A leucine at the end of a helix is the most distinctive residue of this site on human ISG15, a ubiquitin-like protein. It offers a binder both a hydrophobic side chain and backbone available for hydrogen bonding, and an exposed strand runs nearby.

Target sequence: GWDLTVKMLAGNEFQVSLSSSMSVSELKAQITQKIGVHAFQQRLAVHPSGVALQDRVPLASQGLGPGSTVLLVVDKCDEPLSILVRNNKGRSSTYEVRLTQTVAHLKQQVSGLEGVQDDLFWLTFEGKPLEDQLPLGEYGLKPLSTVFMNLRLRGG

Starting nanobody: QLQLVESGGGLVQAGGSMRLSCAASGTITNYNMGWHRQAPGKQRELVAKIFNYATSYDDSVKGRFTISRDNTKNTVYLQMNSLKVEDTAVYYCAAINIKDRTDRYWGQGTQVTVSS

Predicted complex (target, then binder):
């Protein structure tokens, strides 16, 4: 396993331990457990160079190893943005969301506008089902992204 | 019982603008609010609807009409720009309670006439 130091702009530091893939995603997950910020809010760079970490490149391939220091900047990601939800009839409606809001919160808004109970549909984005308990930022939504509403048609 | 009163209709030349208002007798925060219209000889059709900040428009009015609401005045608006003769209709305000969809109300309508 690796122990890494995470240094924040305010000057405070903390340790995280990696024991699995030694990847950027594992690092972000350990930071989430330590300080409660979501992976999509984390901006990581190599200390001291300031070179941004690339999410799909292993940490070892980016010059990091046991005892390394990374820089962390936290983006609150709490600005409102407009997205589109396309219903089962092909009509798109505009919703104001924040990336820190849950999928369940968005489903409540869709339910109110569309008149369909929130347990009778699920949402997809880029082919992926959106899970109720996860924040919208988990899925990489951008301004005017289109999310699709799918009605549940269970057998019987 | 929620009462809805539309106002702001009238005669306007094609290409012009008009704003409709729908005043509600009570709190509208838990209501899906909408504007519908009925042209002579046609069925009533949805024009626009709003719940909180979520909006939806019929394709025939997208980019020209804007629905909005003011919860402090219990009022819903329809701003209509670039009006066409085809927009001529009686416009109705509607409210549907999101917690009990049998709890729904209509206004009496306001006439919009677009002349060429």
């Amino acid at each position: 396993g690796w122990d890494l130091t995470v240094k924040m702009l305010a000057g405070n530091e903390f340790q995280v331990s990696l024991s699995s893939s030694m990847s950027v995603s594992e690092l972000k997950a350990q930071i989430t457990q330590k300080i409660g910020v979501h992976a999509f809010q984390q901006r990581l760079a190599v200390h001291p160079s300031g070179v941004a970490l690339q999410d799909r490149v292993p940490l070892a391939s980016q010059g990091l190893g046991p005892g390394s220091t990374v820089l962390l900047v936290v983006d609150k990601c709490d600005e409102p943005l407009s997205i589109l939800v396309r219903n089962n009839k092909g009509r798109s409606s505009t919703y104001e969301v924040r990336l820190t809001q849950t999928v369940a919160h968005l489903k409540q808004q869709v339910s109110g506008l569309e008149g369909v109970q929130d347990d009778l549909f699920w949402l997809t984005f880029e082919g992926k089902p959106l899970e109720d308990q996860l924040p919208l930022g988990e899925y990489g939504l951008k301004p005017l992204s289109t999310v699709f509403m799918n009605l549940r048609l269970r057998g019987g | 019982q929620l009462q809805l009163v539309e106002s702001g209709g009238g005669l306007v030349q094609a290409g012009g603008s008009m704003r409709l208002s729908c005043a509600a007798s009570g709190t509208i925060t838990n209501y899906n609010m909408g504007w519908h219209r009925q042209a002579p000889g046609k069925q009533r059709e949805l024009v626009a609807k709003i719940f909180n900040y979520a909006t939806s428009y019929d394709d025939s009015v997208k980019g020209r009409f804007t629905i909005s609401r003011d919860n402090t005045k219990n009022t819903v608006y329809l701003q209509m720009n670039s009006l066409k003769v085809e927009d001529t209709a009686v416009y109705y305000c509607a409210a549907i309670n999101i917690k009990d969809r049998t709890d729904r109300y209509w206004g009496q309508g306001t006439q919009v006439t677009v002349s060429s």

Numbering is sequential along each chain and follows no antibody scheme. All structures and binding effects described here are computed predictions, and none has been measured.

In the starting design, CDR2 supplies most of the interface. Binder Lys49, Phe51 and Ala54 surround that leucine, target Leu113, while binder Asn52 hydrogen-bonds to target Gln109. Binder Thr55, Ser56 and Tyr57 follow the strand, bonding to target Thr94, Ser93 and Arg91 respectively. From CDR1, Asn32 bonds to the backbone of target Gly112 and Leu113. From CDR3, Ile98 rests on target Gly112 and Arg101 on target Gly115.

The Phe51Trp/Asn52Leu changes render the binder far less sticky toward the target in the prediction. The phenylalanine lies across target Gln109, Gly112 and Leu113, where tryptophan may be too bulky, and leucine cannot make the asparagine's side-chain hydrogen bond. The variant has no reliable placement, so either change could be responsible.

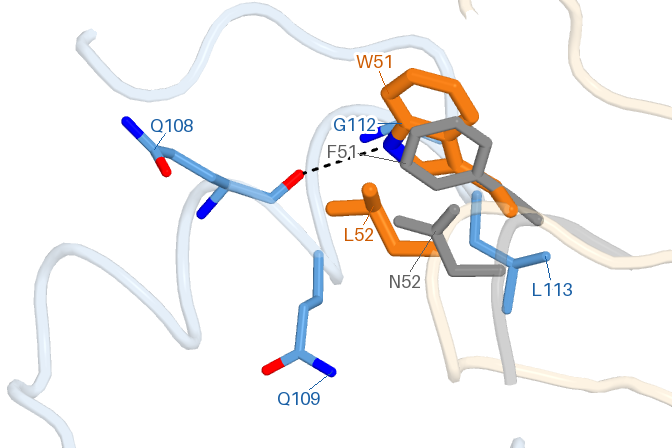
Phe51Trp/Asn52Leu beside target Gln108, Gln109, Gly112 and Leu113, with old side chains gray, new ones orange and target residues blue. Here and below, any dashes link polar atoms that lie close in one sampled model; the text goes by what most predictions agree on, which may be fewer bonds.

The Phe51Val/Arg101Ser variant's predicted affinity falls sharply, and its position on the target is uncertain. Both side chains shrink, which plausibly uncovers the helix and the adjoining target Gly115.

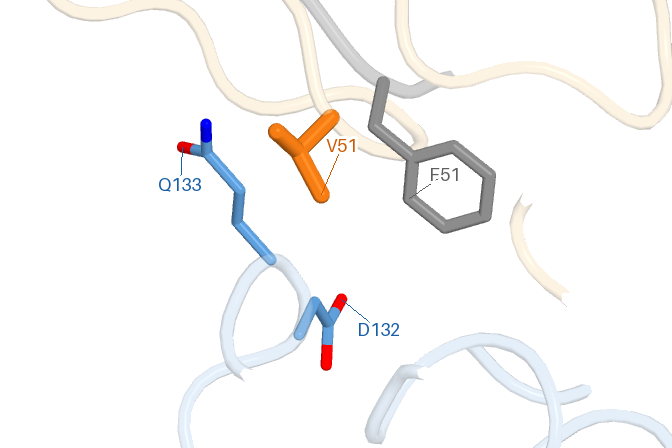
Phe51Val near target Asp132 and Gln133, with the old binder laid onto the new pose.

Should Phe51Ile/Tyr53His be made, recognition of the target is expected to deteriorate greatly. No dependable complex emerges. Binder Tyr53 only grazes target Thr94 and Glu96, so trading the flat ring at 51 for a branched chain is the more obvious suspect, though it is not tested alone.

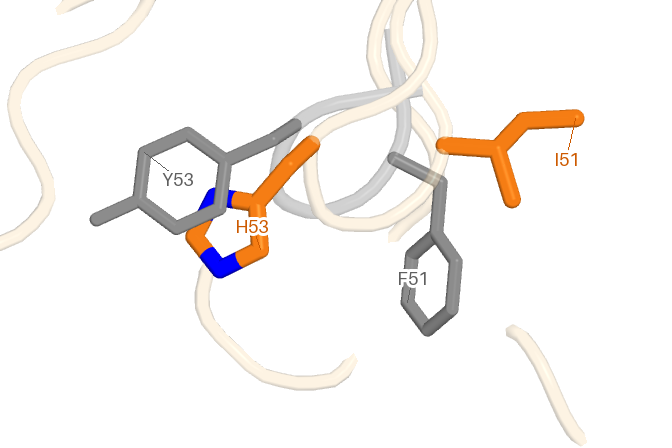
Phe51Ile/Tyr53His, with the old binder superimposed on the new pose.

With Asn32His/Phe51Tyr/Tyr57Lys, modelled binding comes out far weaker than for the best design so far, still the starting one. Histidine may fail to reproduce the bonds from binder Asn32 to the helix end. Binder Tyr57 bonds to target Arg91 through backbone, which lysine retains, and without a trustworthy pose the cause stays open.

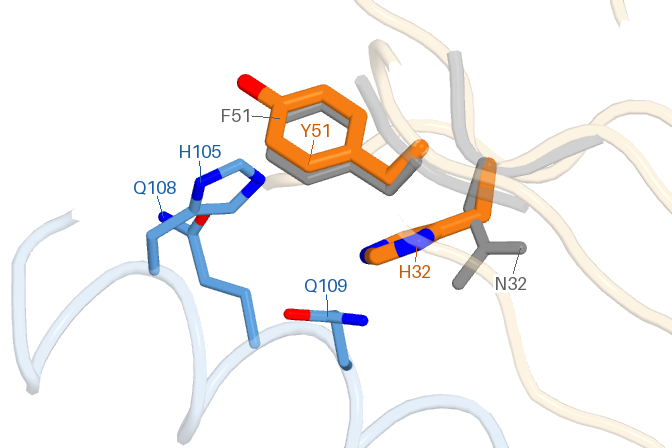
Phe51Tyr and Asn32His, overlaid in the new pose near target His105, Gln108 and Gln109.

For Phe51Tyr/Ala54Gly/Ser56Tyr, the computed verdict is strongly detrimental. These changes alter the ring on the helix, remove the methyl group against target Tyr95 and Leu113, and replace the serine bonded to target Ser93. The binder finds no convincing position, and the effects cannot be separated.

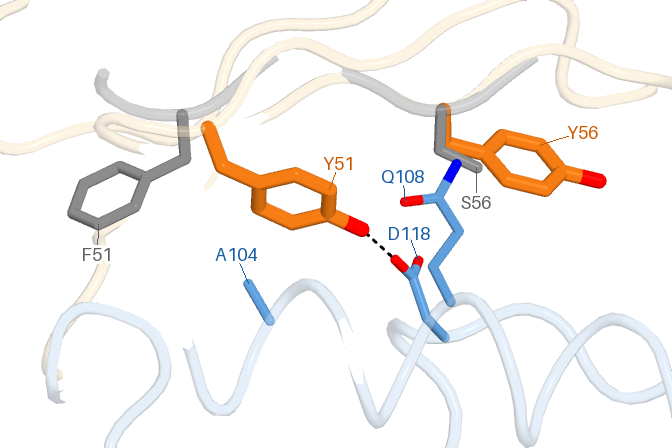
Phe51Tyr and Ser56Tyr, overlaid in the new pose near target Ala104, Gln108 and Asp118.

With Asn32Leu/Phe51Tyr/Tyr53Gly applied, binding is predicted to be enhanced. Binder Leu32 exchanges hydrogen bonds for hydrophobic contact with target Leu113. Binder Tyr51 lies on target Gly112, whose lack of a side chain lets a ring approach closely. Binder Gly53 forms a backbone-to-backbone hydrogen bond with target Glu96, perhaps because glycine permits a turn that tyrosine resists.

Elsewhere, binder Asp59 gains a salt bridge with target Arg91, binder Arg101 bonds to the backbone of target Gly112, and binder Asn52 now uses its backbone to bond to target Gln109. Binder Ile98 loosens its contact. The three changes share the credit and are carried forward in the best design so far.

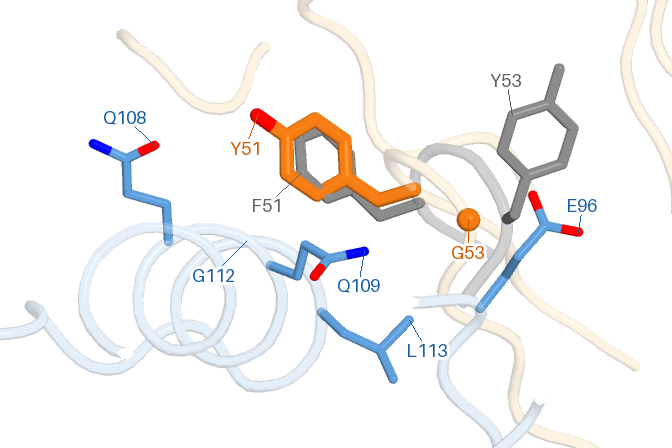
Phe51Tyr and Tyr53Gly with target Glu96, Gln108, Gln109, Gly112 and Leu113.

In the model, Lys49Tyr/Tyr57Glu makes the binder much less sticky, leaving no credible pose. Binder Lys49 both leans on target Leu113 and bonds to its backbone. A flexible, positively charged side chain suits the free carbonyls at a helix end, and tyrosine is probably a poor substitute, although the glutamate may also contribute.

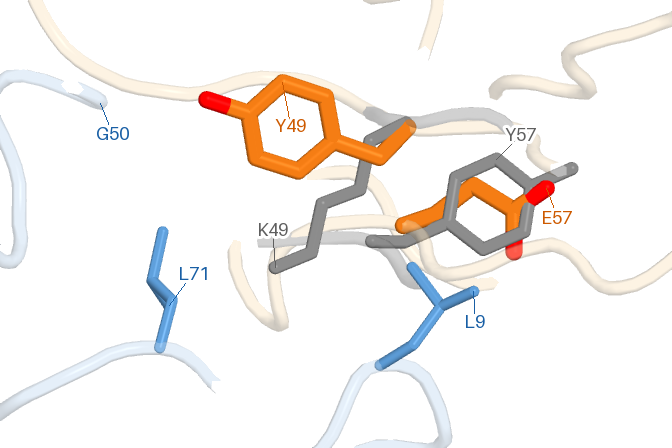
Lys49Tyr/Tyr57Glu, overlaid in the new pose near target Leu9, Gly50 and Leu71.

The Ser56Ala/Thr102Ser variant's computed affinity is roughly maintained. Alanine gives up the hydrogen bond to target Ser93, while binder Ile98 settles back onto target Gly112. Binder position 102 makes no lasting contact either way. The serine's bond therefore seems dispensable, but neither change is kept.

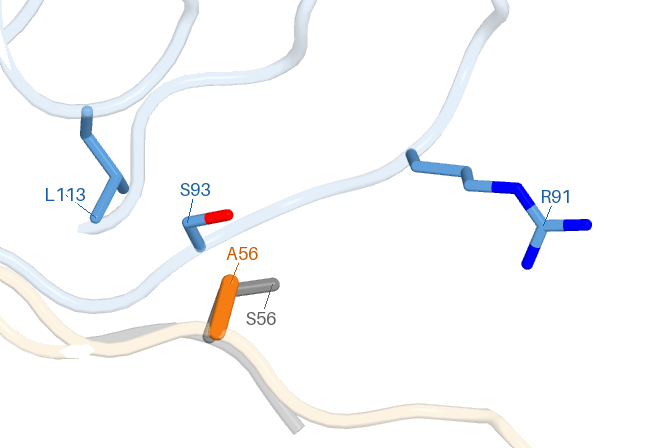
Ser56Ala with target Arg91, Ser93 and Leu113.

Should Ser56Tyr/Ile98Val be made, recognition is predicted to improve. Tyrosine replaces the serine's hydrogen bond with packing against target Arg91 and Ser93, and an aromatic ring is generally a good partner for arginine. Valine sits against target Gly112, which isoleucine only brushes. These gains apparently outweigh the lost salt bridge from binder Asp59, and both changes join the best design so far.

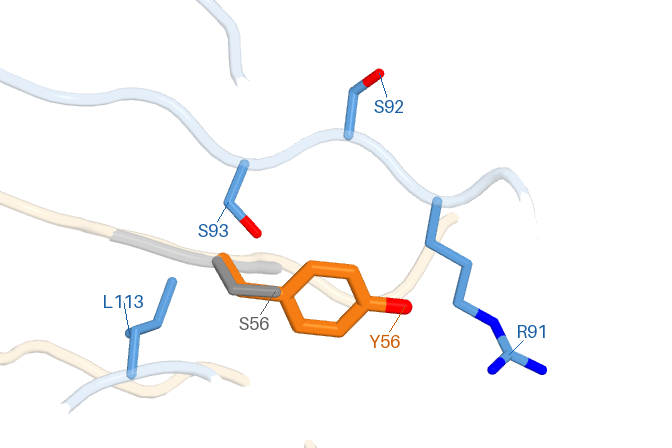
Ser56Tyr with target Arg91, Ser92, Ser93 and Leu113.

With Asn52Ser/Tyr56Ser, predicted binding comes out about equal to that of the best design so far. Binder Ser52 keeps the backbone bond to target Gln109, and binder Tyr51 takes over the packing there. Binder Ser56 recovers the bond to target Ser93, and the salt bridge returns. Against this, the ring at 56 is gone, binder Lys62 nears the like-charged target Arg91, and binder Arg101 leaves target Gly115. The effects seem to cancel, and the variant is set aside.

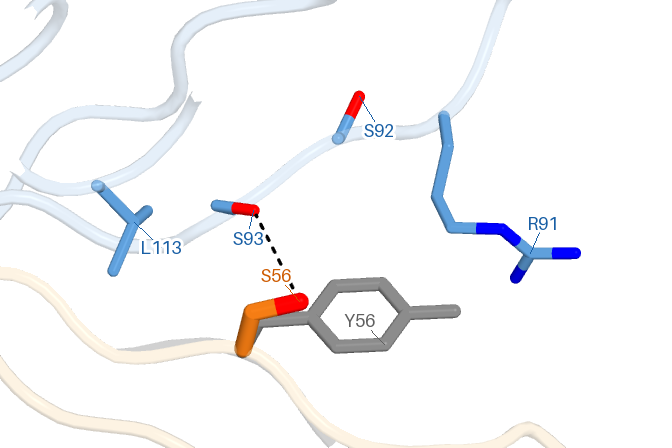
Tyr56Ser with target Arg91, Ser92, Ser93 and Leu113.

The verdict computed for Asn52Ser/Tyr56Glu is detrimental. This variant differs from the previous one only at binder position 56, so glutamate fares worse there than serine. It makes a salt bridge with target Arg91 and a hydrogen bond to target Ser93, but also approaches target Glu114. Repulsion between the two acids, with the cost of stripping water from a charge, may exceed those gains.

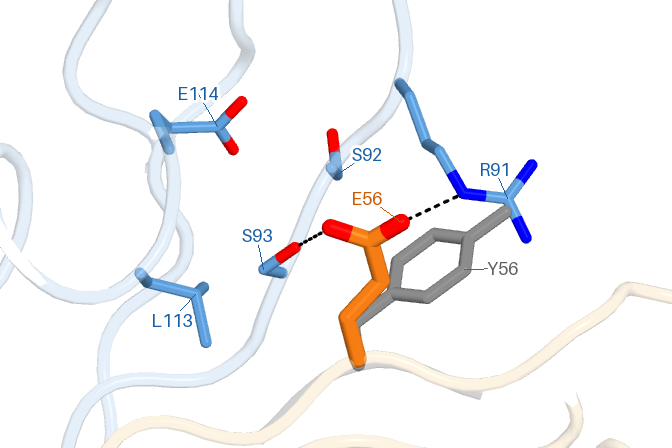
Tyr56Glu with target Arg91, Ser93, Leu113 and Glu114.

With Asn52Leu/Tyr56Ala/Lys99Tyr applied, binding is expected to be reduced. Binder Leu52 keeps the backbone bond and rests against target Gln108 and Gln109, while binder Tyr99 adds a hydrogen bond to target Gln108 that lysine lacks. However, alanine hardly reaches the strand, and binder Arg101 slips off target Gly115. The new helix contacts apparently do not repay these losses.

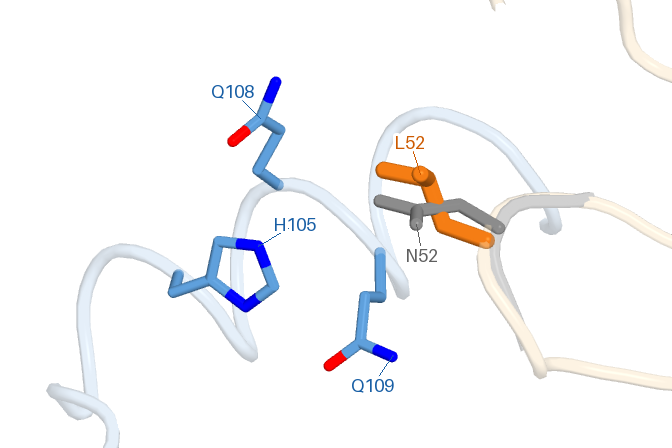
Asn52Leu with target His105, Gln108 and Gln109.

The Ala54Gly/Thr102Ser changes render the modelled binder stickier toward the target. The contacts do not explain this, since glycine only skims target Thr94, Tyr95 and Leu113, the last two of which alanine presses against, and binder position 102 still has no steady partner. Possibly a second glycine lets CDR2 lie along the strand with less strain. Both changes are carried forward.

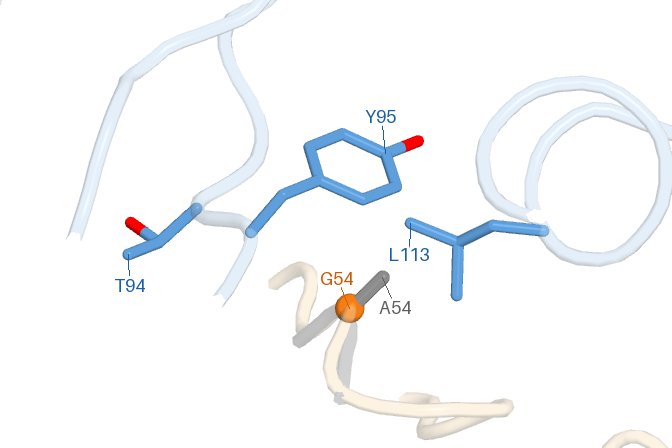
Ala54Gly with target Thr94, Tyr95 and Leu113.

The Tyr51Phe/Gly54Ala variant's predicted affinity decreases. Phenylalanine covers target Gly112 as tyrosine does, alanine regains its contact with target Tyr95 and Leu113, and binder Tyr56 adds contact with target Ser93. Extra packing is thus no guarantee of improvement. The result fits a preference for glycine at 54, though the missing hydroxyl at 51 may also matter.

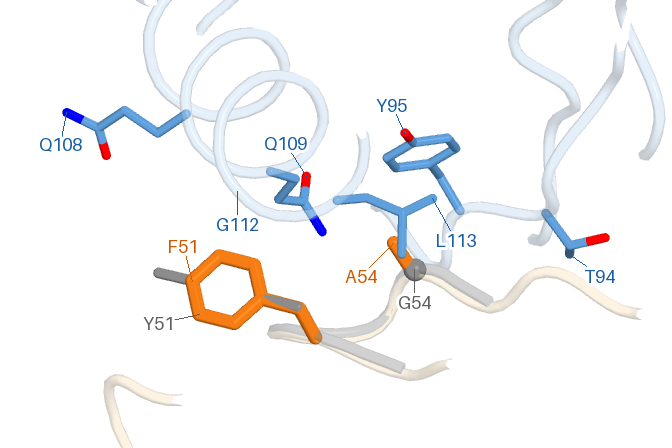
Tyr51Phe/Gly54Ala with target Tyr95, Gln109, Gly112 and Leu113.

Should Asn52Ser/Tyr56Glu be made in the best design so far, which now carries Gly54, recognition is predicted to deteriorate severely. Serine again keeps the backbone bond to target Gln109 but loses the packing. Glutamate replaces the ring's contact on target Arg91 with a salt bridge and bonds to target Ser93, and binder Tyr57 and Asp59 also engage the arginine. The nearby target Glu114 remains a plausible reason why these polar contacts do not pay.

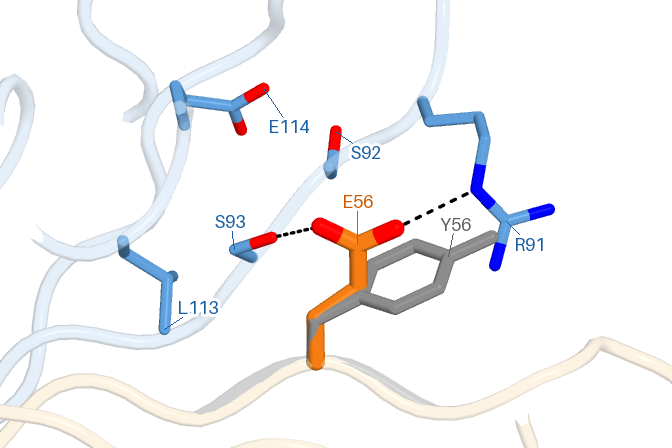
Tyr56Glu among target Arg91, Ser92, Ser93, Leu113 and Glu114.

With Gly54Ile/Lys99Tyr, computed binding comes out much weaker than for the best design so far, and the complex cannot be placed reliably. Binder Lys99 has no steady contact to lose, so the likelier cause is isoleucine crowding the space beside target Tyr95 and Leu113.

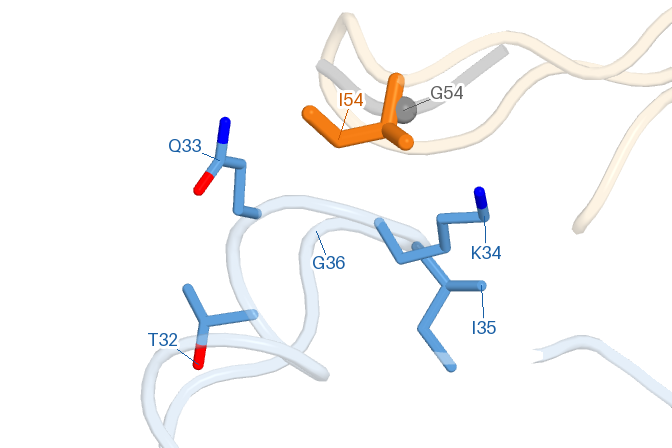
Gly54Ile, overlaid in the new pose near target Thr32 through Gly36.

For Tyr51His/Gly54Val, the predicted verdict is heavily detrimental, again with an uncertain pose. Histidine offers target Gly112 a smaller, more polar ring, and valine, like isoleucine, branches right beside the backbone. Either could disrupt the fit.

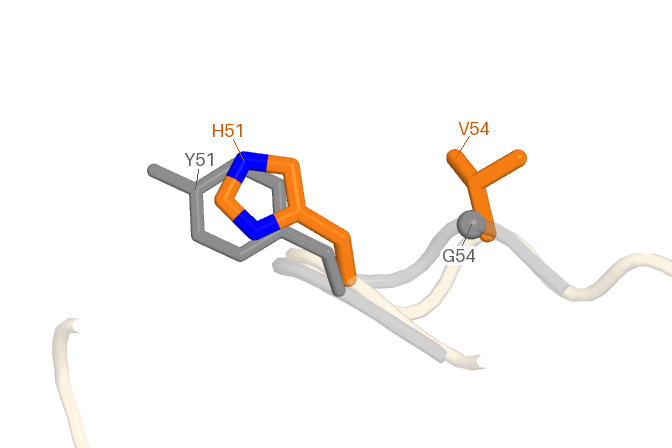
Tyr51His/Gly54Val, with the old binder superimposed on the new pose.

The best design overall carries Asn32Leu/Phe51Tyr/Tyr53Gly/Ala54Gly/Ser56Tyr/Ile98Val/Thr102Ser. It is predicted to bind far better than the start, and its interface is modelled with confidence.

Final sequence: QLQLVESGGGLVQAGGSMRLSCAASGTITNYLMGWHRQAPGKQRELVAKIYNGGTYYDDSVKGRFTISRDNTKNTVYLQMNSLKVEDTAVYYCAAINVKDRSDRYWGQGTQVTVSS

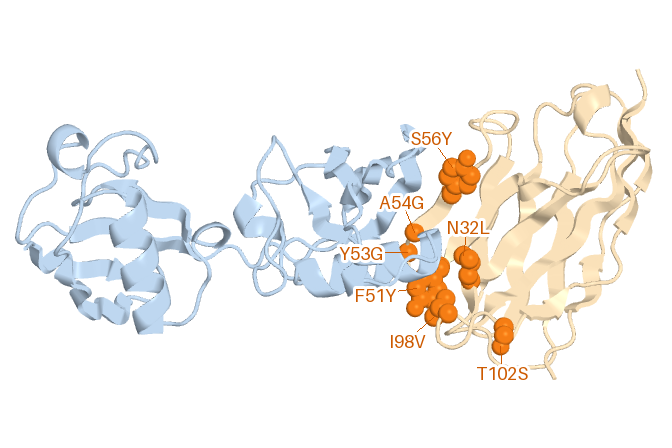
The whole final complex, with ISG15 pale blue, the binder pale orange and side chains that differ from the start as orange spheres.

The predictions favor a binder that encloses the helix end while pairing its backbone with the neighboring strand. At target Leu113, they favor hydrophobic Leu32 alongside Lys49, which both packs and donates a hydrogen bond. At target Gly112, they favor aromatic Tyr51 and compact Val98, with binder Arg101 bonding to the backbone and covering target Gly115. Binder position 52 holds target Gln109 through its backbone and appears to accept asparagine or serine.

Along the strand, the favored binder pairs Gly53 with target Glu96 and Thr55 with target Thr94, with glycine between them. Tyrosine at binder position 56 covers target Arg91, and serine is a reasonable alternative.

The predictions argue against glutamate at binder position 56. Less directly, because other changes accompany them, they also disfavor branched side chains at 54, replacing Lys49, and tryptophan, histidine or aliphatic residues at 51. These preferences depend on context: Tyr51, Gly54 and Tyr56 together fare very badly in the starting nanobody, yet all belong to the best design, so the predictions favor them in the company of its other changes, including Leu32 and Gly53.